Researcher: The target is 2-phospho-L-lactate guanylyltransferase from Methanosphaera: MKDLICIIPICSFKDAKSRLSVMLSDTERVELLKSMLKDIITAVRSQVMEIILVSRDEEVYSFAKELSVSFVNEKDHEDNHLNNALRDAIDSVKLNYEDVDILIIPGDIPMIKEEHIMSVKSSTSGMVISPSRGGGTNLICFNGDFDFEPLFGDMSYFRHLEEAYMKNMDVNVIESFYLSLDVNTSQDLGEIFLHGIGTNTHEYLSGLNISVNSSHGQERLDVKRNDE

The starting design is an 85-residue minibinder: MEEVLAAHAEAAKTHENNAKLYAYVMRLREKFPNFKLAFNEAYAELRASGEFDGTLEDLARDPDLFFRFMMKLTAILTKLAYKYR

Predicted complex (target, then binder):
Amino acid sequence: MKDLICIIPICSFKDAKSRLSVMLSDTERVELLKSMLKDIITAVRSQVMEIILVSRDEEVYSFAKELSVSFVNEKDHEDNHLNNALRDAIDSVKLNYEDVDILIIPGDIPMIKEEHIMSVKSSTSGMVISPSRGGGTNLICFNGDFDFEPLFGDMSYFRHLEEAYMKNMDVNVIESFYLSLDVNTSQDLGEIFLHGIGTNTHEYLSGLNISVNSSHGQERLDVKRNDE
Amino acid sequence: MEEVLAAHAEAAKTHENNAKLYAYVMRLREKFPNFKLAFNEAYAELRASGEFDGTLEDLARDPDLFFRFMMKLTAILTKLAYKYR
């Protein structure tokens, strides 16, 4: 297995996770994002040569320095900010590293574990991919010589599979409940409460006045925040 | 196949994730000549794995189940296309 460079795109702390604004303050959403990123870095750091955050946000740069990970400035783009940021980071890796594989992980999958990265490294396929529950992509790994086009967004799991097909790349799919959970909604916070014990994210949320209930036979969690 | 896709098209009118899945499955149908074969094999795999024991209507309406079906469908389509080259 070639050495692995991990890219984590972070759009901005300031405007993130707007669907959680019904439950969390602006400051609490930033701390949630930082907690999730710490969990991801903890899972990944021992298994990769380098972790690179890519962003246009100076607060993300300051946080990268705090965590002793690398940073790539996102160039000025008019649209498609996520995919263009990833392209900027991929270009930087190809310029600065030889004979490496590239791993892309979003900044909001706090239950990712070291064993998931070990599974990626044990794969013999040209591409490794893992879906989000909503049809997106929560992990993708490919050879650094591969001309990969980032297609993150709606149904990107399938778009990336189609790209691999068009470019003659065989694919290994990794499925895990823990990889599939990207945190966007109050219900996702409930999943962290139930399954995320031991993470920084769970510990942060435990200090907030949040309760989680499930009805017998129901899959939907009832997540509430008490005023006190 | 056609019955499932027709039912899924109706489910797509009332559920955002079904709408996205429907749009994508129809693109796959247009793009891959072996789509019907792969569709039937994916359905058989879904039932054999124990992931699904309901009706064709249940498959067509449930976005999580249809997503899992689409994962199998896409895997089979890519294998067939890779072999065919």
């Amino acid at each position: 297995m070639k050495d692995l460079i991990c890219i984590i795109p972070i759009c901005s702390f300031k405007d993130a996770k707007s669907r959680l604004s019904v439950m969390l303050s602006d400051t609490e959403r930033v701390e949630l994002l930082k907690s999730m990123l710490k969990d991801i870095i903890t899972a990944v750091r021992s298994q990769v040569m380098e972790i690179i955050l890519v962003s246009r946000d100076e607060e993300v740069y300051s946080f990268a320095k705090e965590l002793s990970v690398s940073f790539v400035n996102e160039k000025d783009h008019e649209d498609n900010h996520l995919n263009n940021a990833l392209r900027d980071a991929i270009d930087s890796v190809k310029l600065n590293y030889e004979d490496v594989d590239i791993l892309i992980i979003p900044g909001d999958i706090p239950m990712i574990k070291e064993e998931h990265i070990m599974s990626v490294k044990s794969s013999t396929s040209g591409m490794v991919i893992s879906p989000s529950r909503g049809g997106g992509t929560n992990l993708i790994c490919f050879n650094g010589d591969f001309d990969f086009e980032p297609l993150f967004g709606d149904m990107s799991y399938f778009r990336h599979l189609e790209e691999a097909y068009m470019k003659n790349m065989d694919v290994n799919v990794i499925e895990s409940f823990y990889l599939s959970l990207d945190v966007n909604t109050s219900q996702d916070l409930g999943e962290i409460f139930l399954h995320g014990i031991g993470t920084n994210t769970h510990e942060y949320l435990s200090g907030l006045n949040i309760s989680v209930n499930s009805s017998h036979g129901q899959e939907r969690l009832d997540v509430k925040r008490n005023d006190e | 196949m056609e019955e499932v896709l027709a039912a899924h098209a109706e489910a797509a009118k009332t559920h955002e994730n079904n709408a996205k899945l429907y749009a994508y499955v129809m693109r796959l149908r247009e793009k891959f000549p072996n789509f019907k074969l792969a569709f039937n094999e994916a359905y058989a795999e879904l039932r054999a794995s124990g992931e699904f024991d309901g009706t064709l209507e249940d498959l067509a309406r449930d976005p999580d189940l249809f997503f899992r079906f689409m994962m199998k469908l896409t895997a089979i389509l890519t294998k067939l296309a890779y072999k065919y080259r």

Where do they meet?

Modeller: Binder helices 2 and 5 lie against a target helix carrying Y157, F158, L161, E162 and Y165, with neighbouring residues P131 to G135, D154, M155 and E175. Every structure and outcome here is a computed prediction, with no laboratory measurement behind it. Substitutions are always in the binder, and residues numbered above 85 are always the target's. The parent is the best design so far, initially the starting one.

Researcher: The first trial combines L21T, K31Y and F32K. On helix 2, L21 touches M155 and K31 forms a salt bridge with E162; in the next loop, F32 rests against Y165. What happens?

Modeller: Computed binding goes down sharply, and the variant has no reliable placement. Giving up nonpolar contact and a charge pair together may be too much.

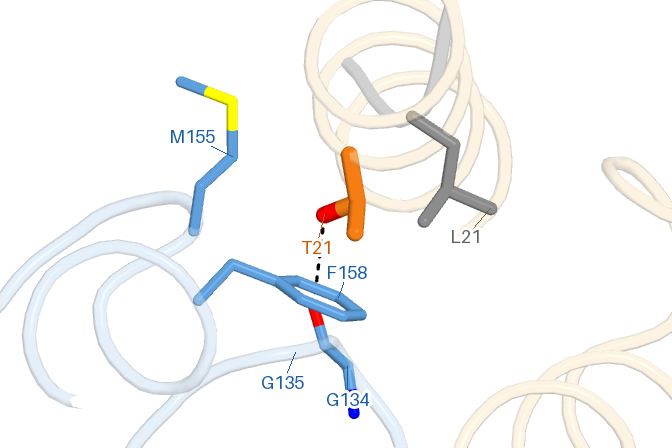
L21T near target M155 and F158, with the old side chain gray, the new one orange and target residues blue. The close-ups each come from a single predicted structure, whose polar contacts are dashed; some don't hold up in repeat predictions, and the text doesn't count them.

Researcher: What about K20R, Y24H and K31N? K20 pairs with D154 and touches M155. Y24 lies against F158 and R159, hydrogen bonding to their backbone and to E162, the partner of K31.

Modeller: It ranks about level, so the parent stays. R20 keeps the salt bridge, H24 touches M155 and R159, and N31 hydrogen bonds to E162. These replacements plausibly offset the lost interactions.

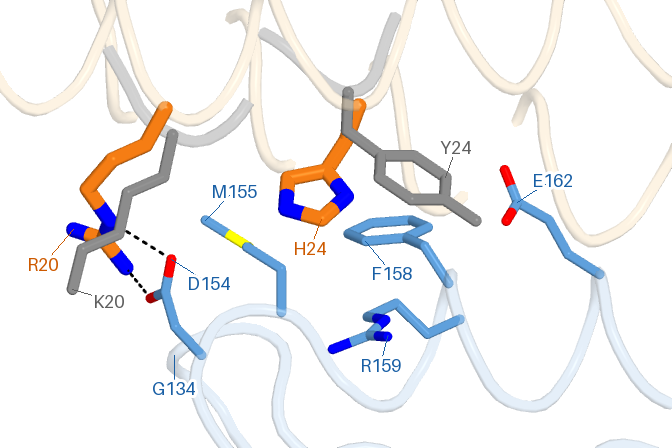
Y24H and K20R with target D154, M155, F158, R159 and E162.

Researcher: K20P and K31R change the lysines paired with D154 and E162. How do they fare?

Modeller: Predicted affinity is lower, with no dependable pose. Arginine keeps the charge at 31, but proline removes it at 20 and may distort helix 2.

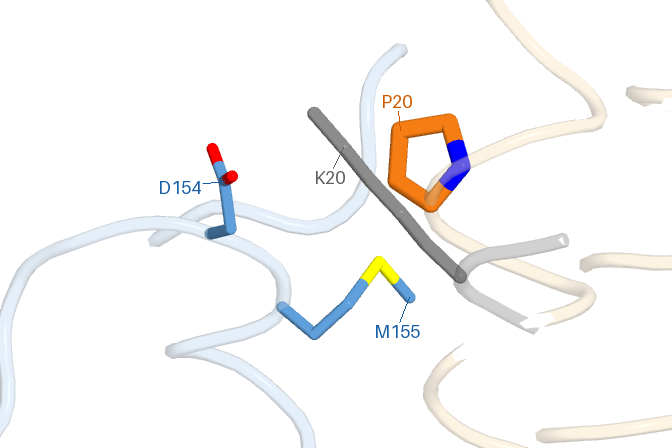
K20P beside target D154 and M155.

Researcher: Next are K31H and R85H. K31 pairs with E162, while the terminal R85 touches Y165 and hydrogen bonds to N168.

Modeller: The pair is expected to hurt, and the binder's position becomes uncertain. Histidine is shorter and mostly neutral, so it may replace these long, charged side chains poorly.

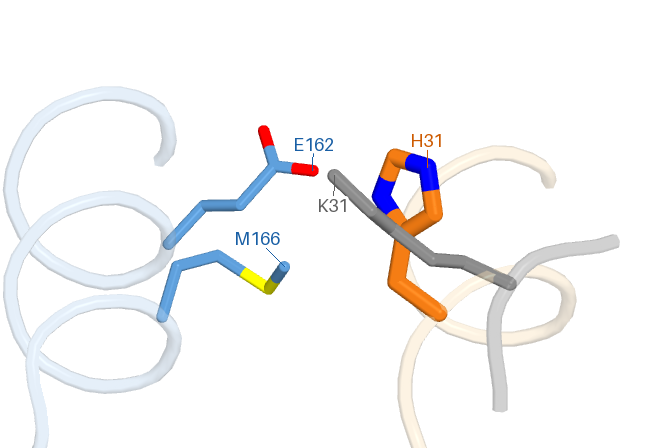
K31H near target E162 and M166.

Researcher: And M70L, Y82I and R85E? On helix 5, M70 touches F158 and Y82 grazes Y165 and N168, which R85 also contacts.

Modeller: This ranks lower, without a trustworthy pose. Reshaping the contact with F158 or reversing the terminal charge could each be responsible.

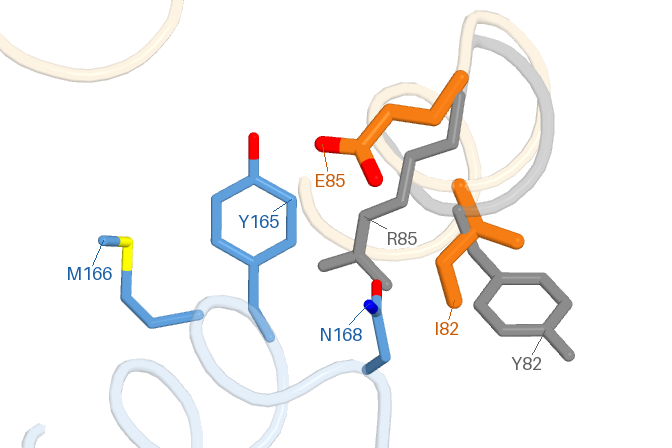
R85E and Y82I, laid onto the parent's pose, near target Y165, M166 and N168.

Researcher: Take F67Y, T78D and R85S. On helix 5, F67 nestles among P131, G135, Y157 and F158, and T78 brushes L161 and Y165. R85 meets Y165 and N168.

Modeller: Predicted affinity is much lower, and no clear arrangement emerges. Aspartate would bring a negative charge near nonpolar L161 and acidic E162, a plausible penalty, though the other substitutions may contribute.

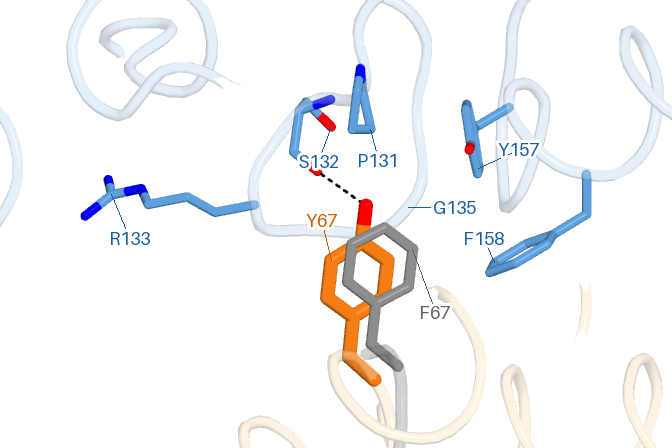
F67Y among target P131, G135, Y157 and F158.

Researcher: Suppose Y24H and K31N come with M70L. The old residues contact F158, and Y24 and K31 also engage E162 between them.

Modeller: Computed binding goes down, leaving the pose unresolved. Y24H and K31N were tolerated alongside K20R, so suspicion falls on M70L, though the absence of R20 could also matter.

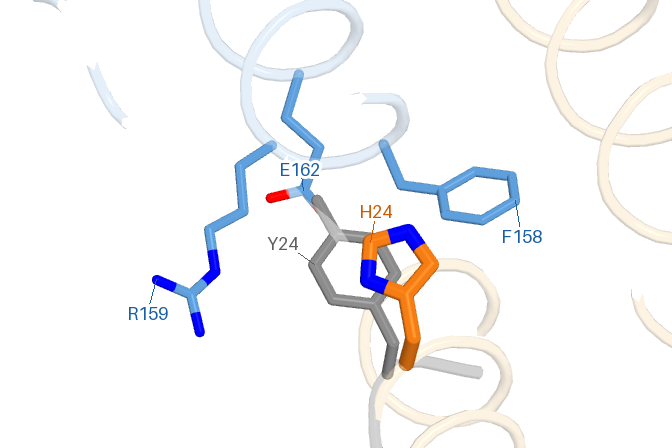
Y24H beside target F158, R159 and E162.

Researcher: What do F67H and M71T do? F67 sits between P131, G135 and the target's aromatic rings, and M71 touches P131, Y157 and E175.

Modeller: Predicted affinity is essentially unchanged, and the parent is kept. The binder shifts: H67 hydrogen bonds to the R133 backbone, T71 touches Y157 and F158, and binder E16 pairs with target R19. These gains may balance the contacts that K20 and L21 lose around M155.

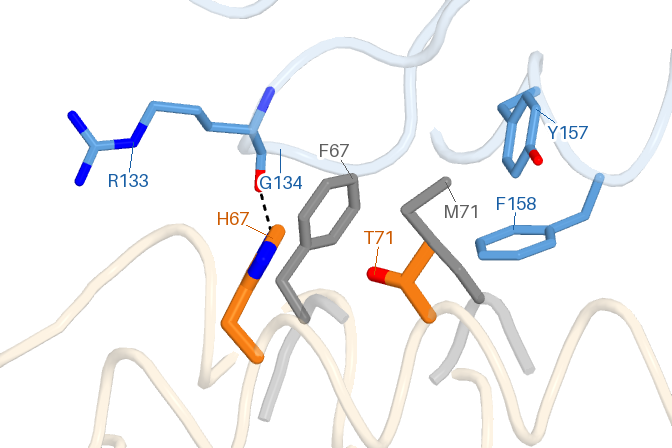
F67H and M71T near target R133, G134, Y157 and F158, with the old binder laid onto the new pose.

Researcher: Now M71K and R85F, replacing the methionine against P131, Y157 and E175 and the arginine at Y165 and N168.

Modeller: They are expected to hurt, and no convincing pose results. Phenylalanine cannot make the side-chain hydrogen bond to N168, but the effect of lysine at 71 cannot be separated out.

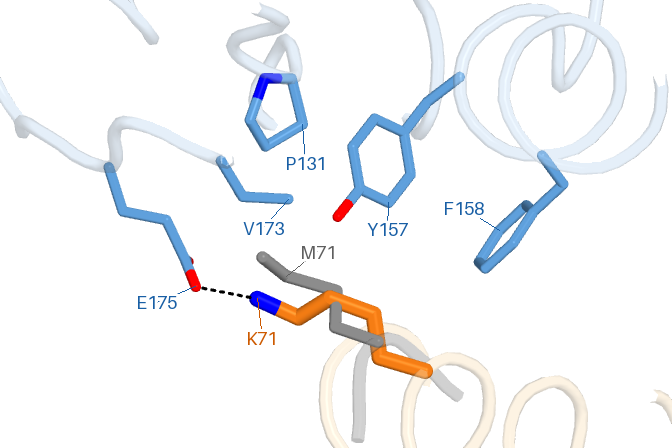
M71K near target P131, Y157, F158 and E175.

Researcher: How about M70K and A81V on helix 5, where M70 meets F158 and A81 meets Y165?

Modeller: The variant ranks far lower and has no settled placement. A charge against F158 may be costly, and branched valine may crowd Y165.

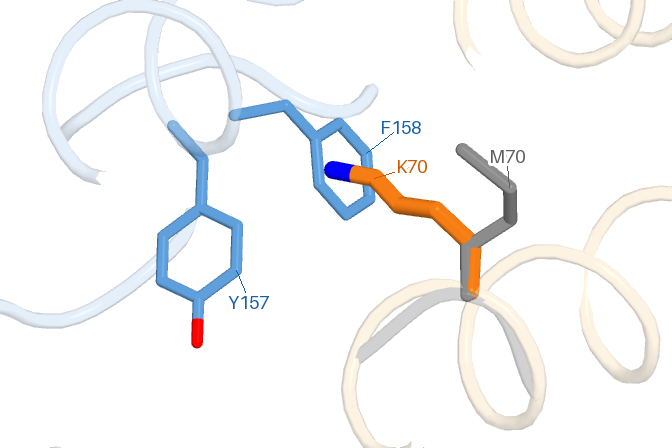
M70K, laid onto the parent's pose, beside target Y157 and F158.

Researcher: Consider K20R, F32N and D64Y. K20 pairs with D154, F32 touches Y165, and D64 on helix 5 just reaches R133.

Modeller: Computed binding goes down a long way, with the pose in doubt. K20R was tolerated in another combination, which points tentatively to the polar residue at 32 or the bulky one at 64.

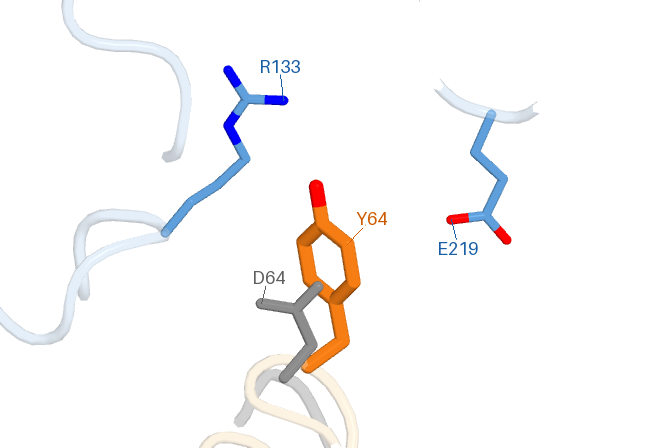
D64Y, laid onto the parent's pose, near target R133 and E219.

Researcher: What of F67Y with R68K? F67 contacts P131, G135, Y157 and F158, and its neighbour R68 forms a salt bridge with E175.

Modeller: Predicted affinity is lower, again without a reliable pose. Lysine keeps the charge, so the cause may be its shorter reach or the room tyrosine's hydroxyl needs.

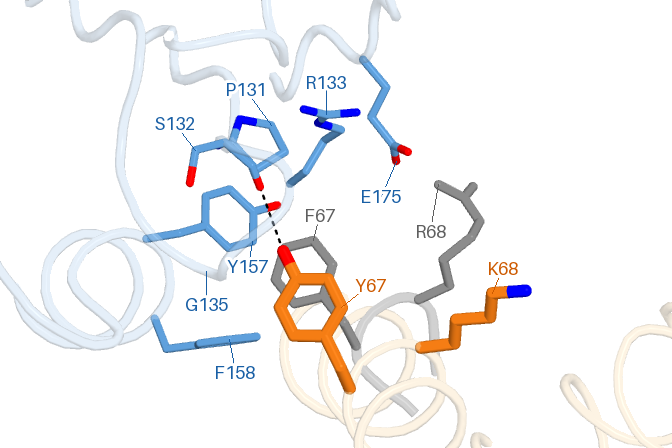
F67Y and R68K with target P131, R133, Y157, F158 and E175.

Researcher: And T55S with R68Y? T55 is in a loop with no steady target contact, while R68 pairs with E175.

Modeller: That ranks lower, and its placement is unclear. Tyrosine cannot form the salt bridge, which is a possible cause, although T55S could affect the binder's fold.

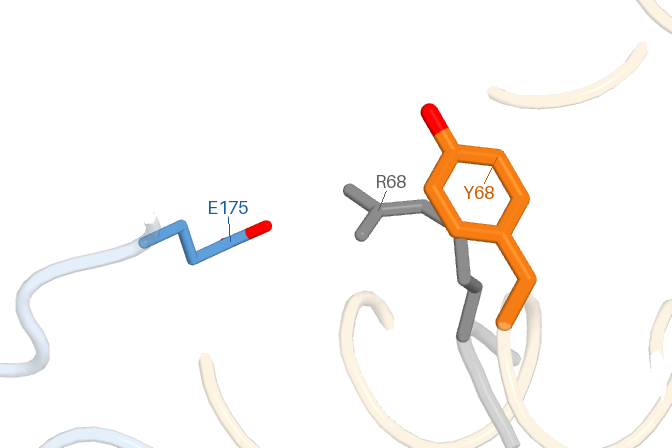
R68Y beside target E175.

Researcher: Then come E30K, E45Q and T78I. E30 on helix 2 and E45 on helix 3 make no lasting target contact, and T78 only skims L161 and Y165.

Modeller: These are expected to help greatly, and all three enter the new parent. I78 now sits against L161 and Y165, while L21 gains contact with F158. Isoleucine probably suits this nonpolar patch better than threonine or aspartate. K30 and Q45 still make no steady contact, but they make the binder more positive and may share the credit.

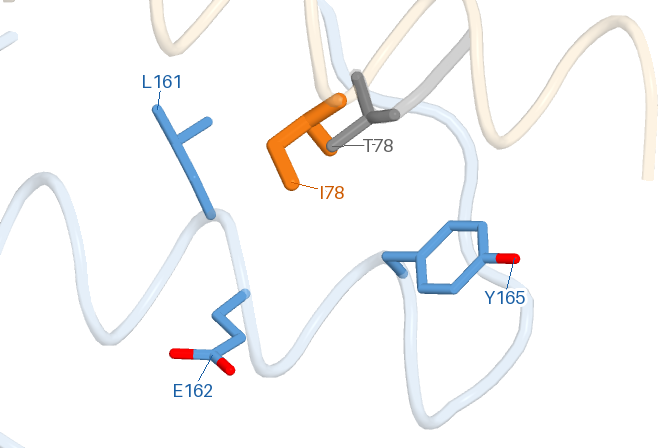
T78I with target L161, E162 and Y165.

Researcher: On that parent, what about F32I and M71R? F32 touches Y165, and M71 now lies against P131, Y157 and F158.

Modeller: Computed binding goes up markedly, and both are carried forward. R71 touches P131 and F158, hydrogen bonds to the S132 backbone and forms a salt bridge with E175. Its long stem and branched, charged tip seem to suit this mixed surface, perhaps in a way lysine cannot. I32 has no steady target contact, so the contacts do not explain its share.

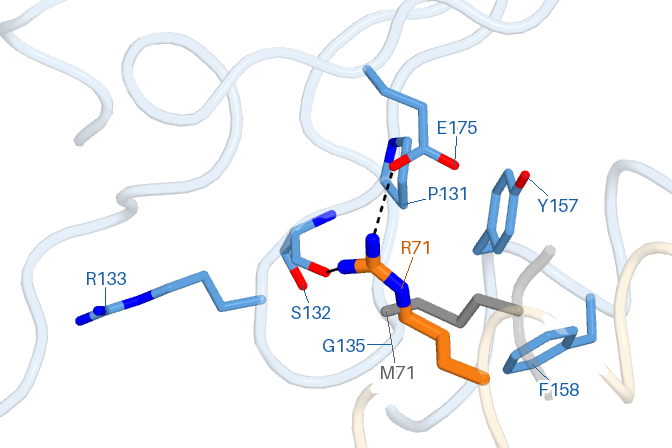
M71R among target P131, S132, F158 and E175.

Researcher: From there, take R71L and K79R. R71 engages P131, S132, F158 and E175, and K79 on helix 5 leans on Y165.

Modeller: It ranks far lower, so the parent stands. L71 retains only the F158 contact, and Y24 loses its hydrogen bond to that residue's backbone. R79 still touches Y165, so losing the polar interactions of R71 is the likelier cause.

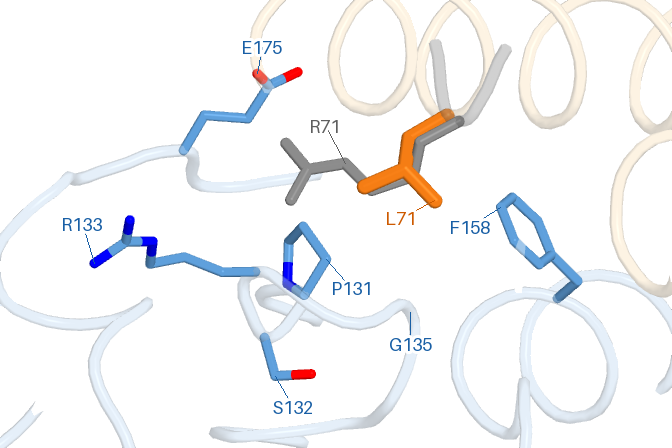
R71L near target P131, S132, F158 and E175.

Researcher: Which design is best overall?

Modeller: The one carrying E30K, F32I, E45Q, M71R and T78I. It ranks far higher than the start, with a confidently predicted interface: MEEVLAAHAEAAKTHENNAKLYAYVMRLRKKIPNFKLAFNEAYAQLRASGEFDGTLEDLARDPDLFFRFMRKLTAILIKLAYKYR

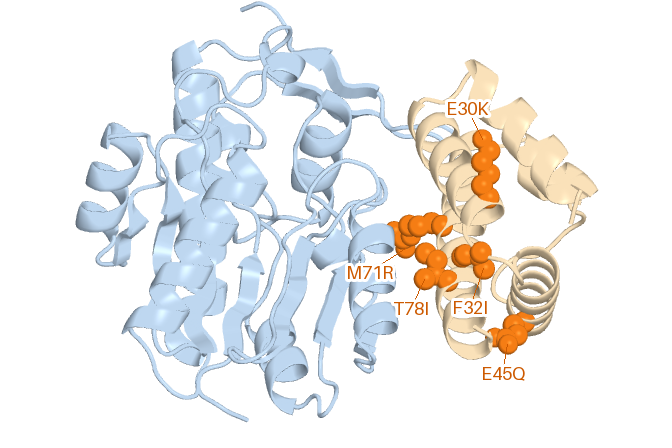
The whole final complex, with the target pale blue, the binder pale orange and side chains that differ from the start as orange spheres.

Researcher: So what does this target want from a binder?

Modeller: The predictions favor nonpolar cover for the target's exposed helix and the loop before it. Binder L21, Y24, F67 and T74 gather around M155 and F158, while isoleucine at 78 spans F158, L161 and Y165.

Around that core, they favor positive side chains facing the target's acids: K20 at D154, K31 at E162, and R71 and K72 at E175. Arginine at 71 also reaches the S132 backbone. Y24 and Y82 hydrogen bond to E162, R85 does so to N168, and binder D64 pairs with target R220.

Since every trial combines substitutions, the cautions are tentative. The predictions disfavor proline at 20, aspartate at 78, tyrosine at 67, lysine or asparagine at 32, replacing M70, R68 or R85, and exchanging R71 for a purely nonpolar side chain.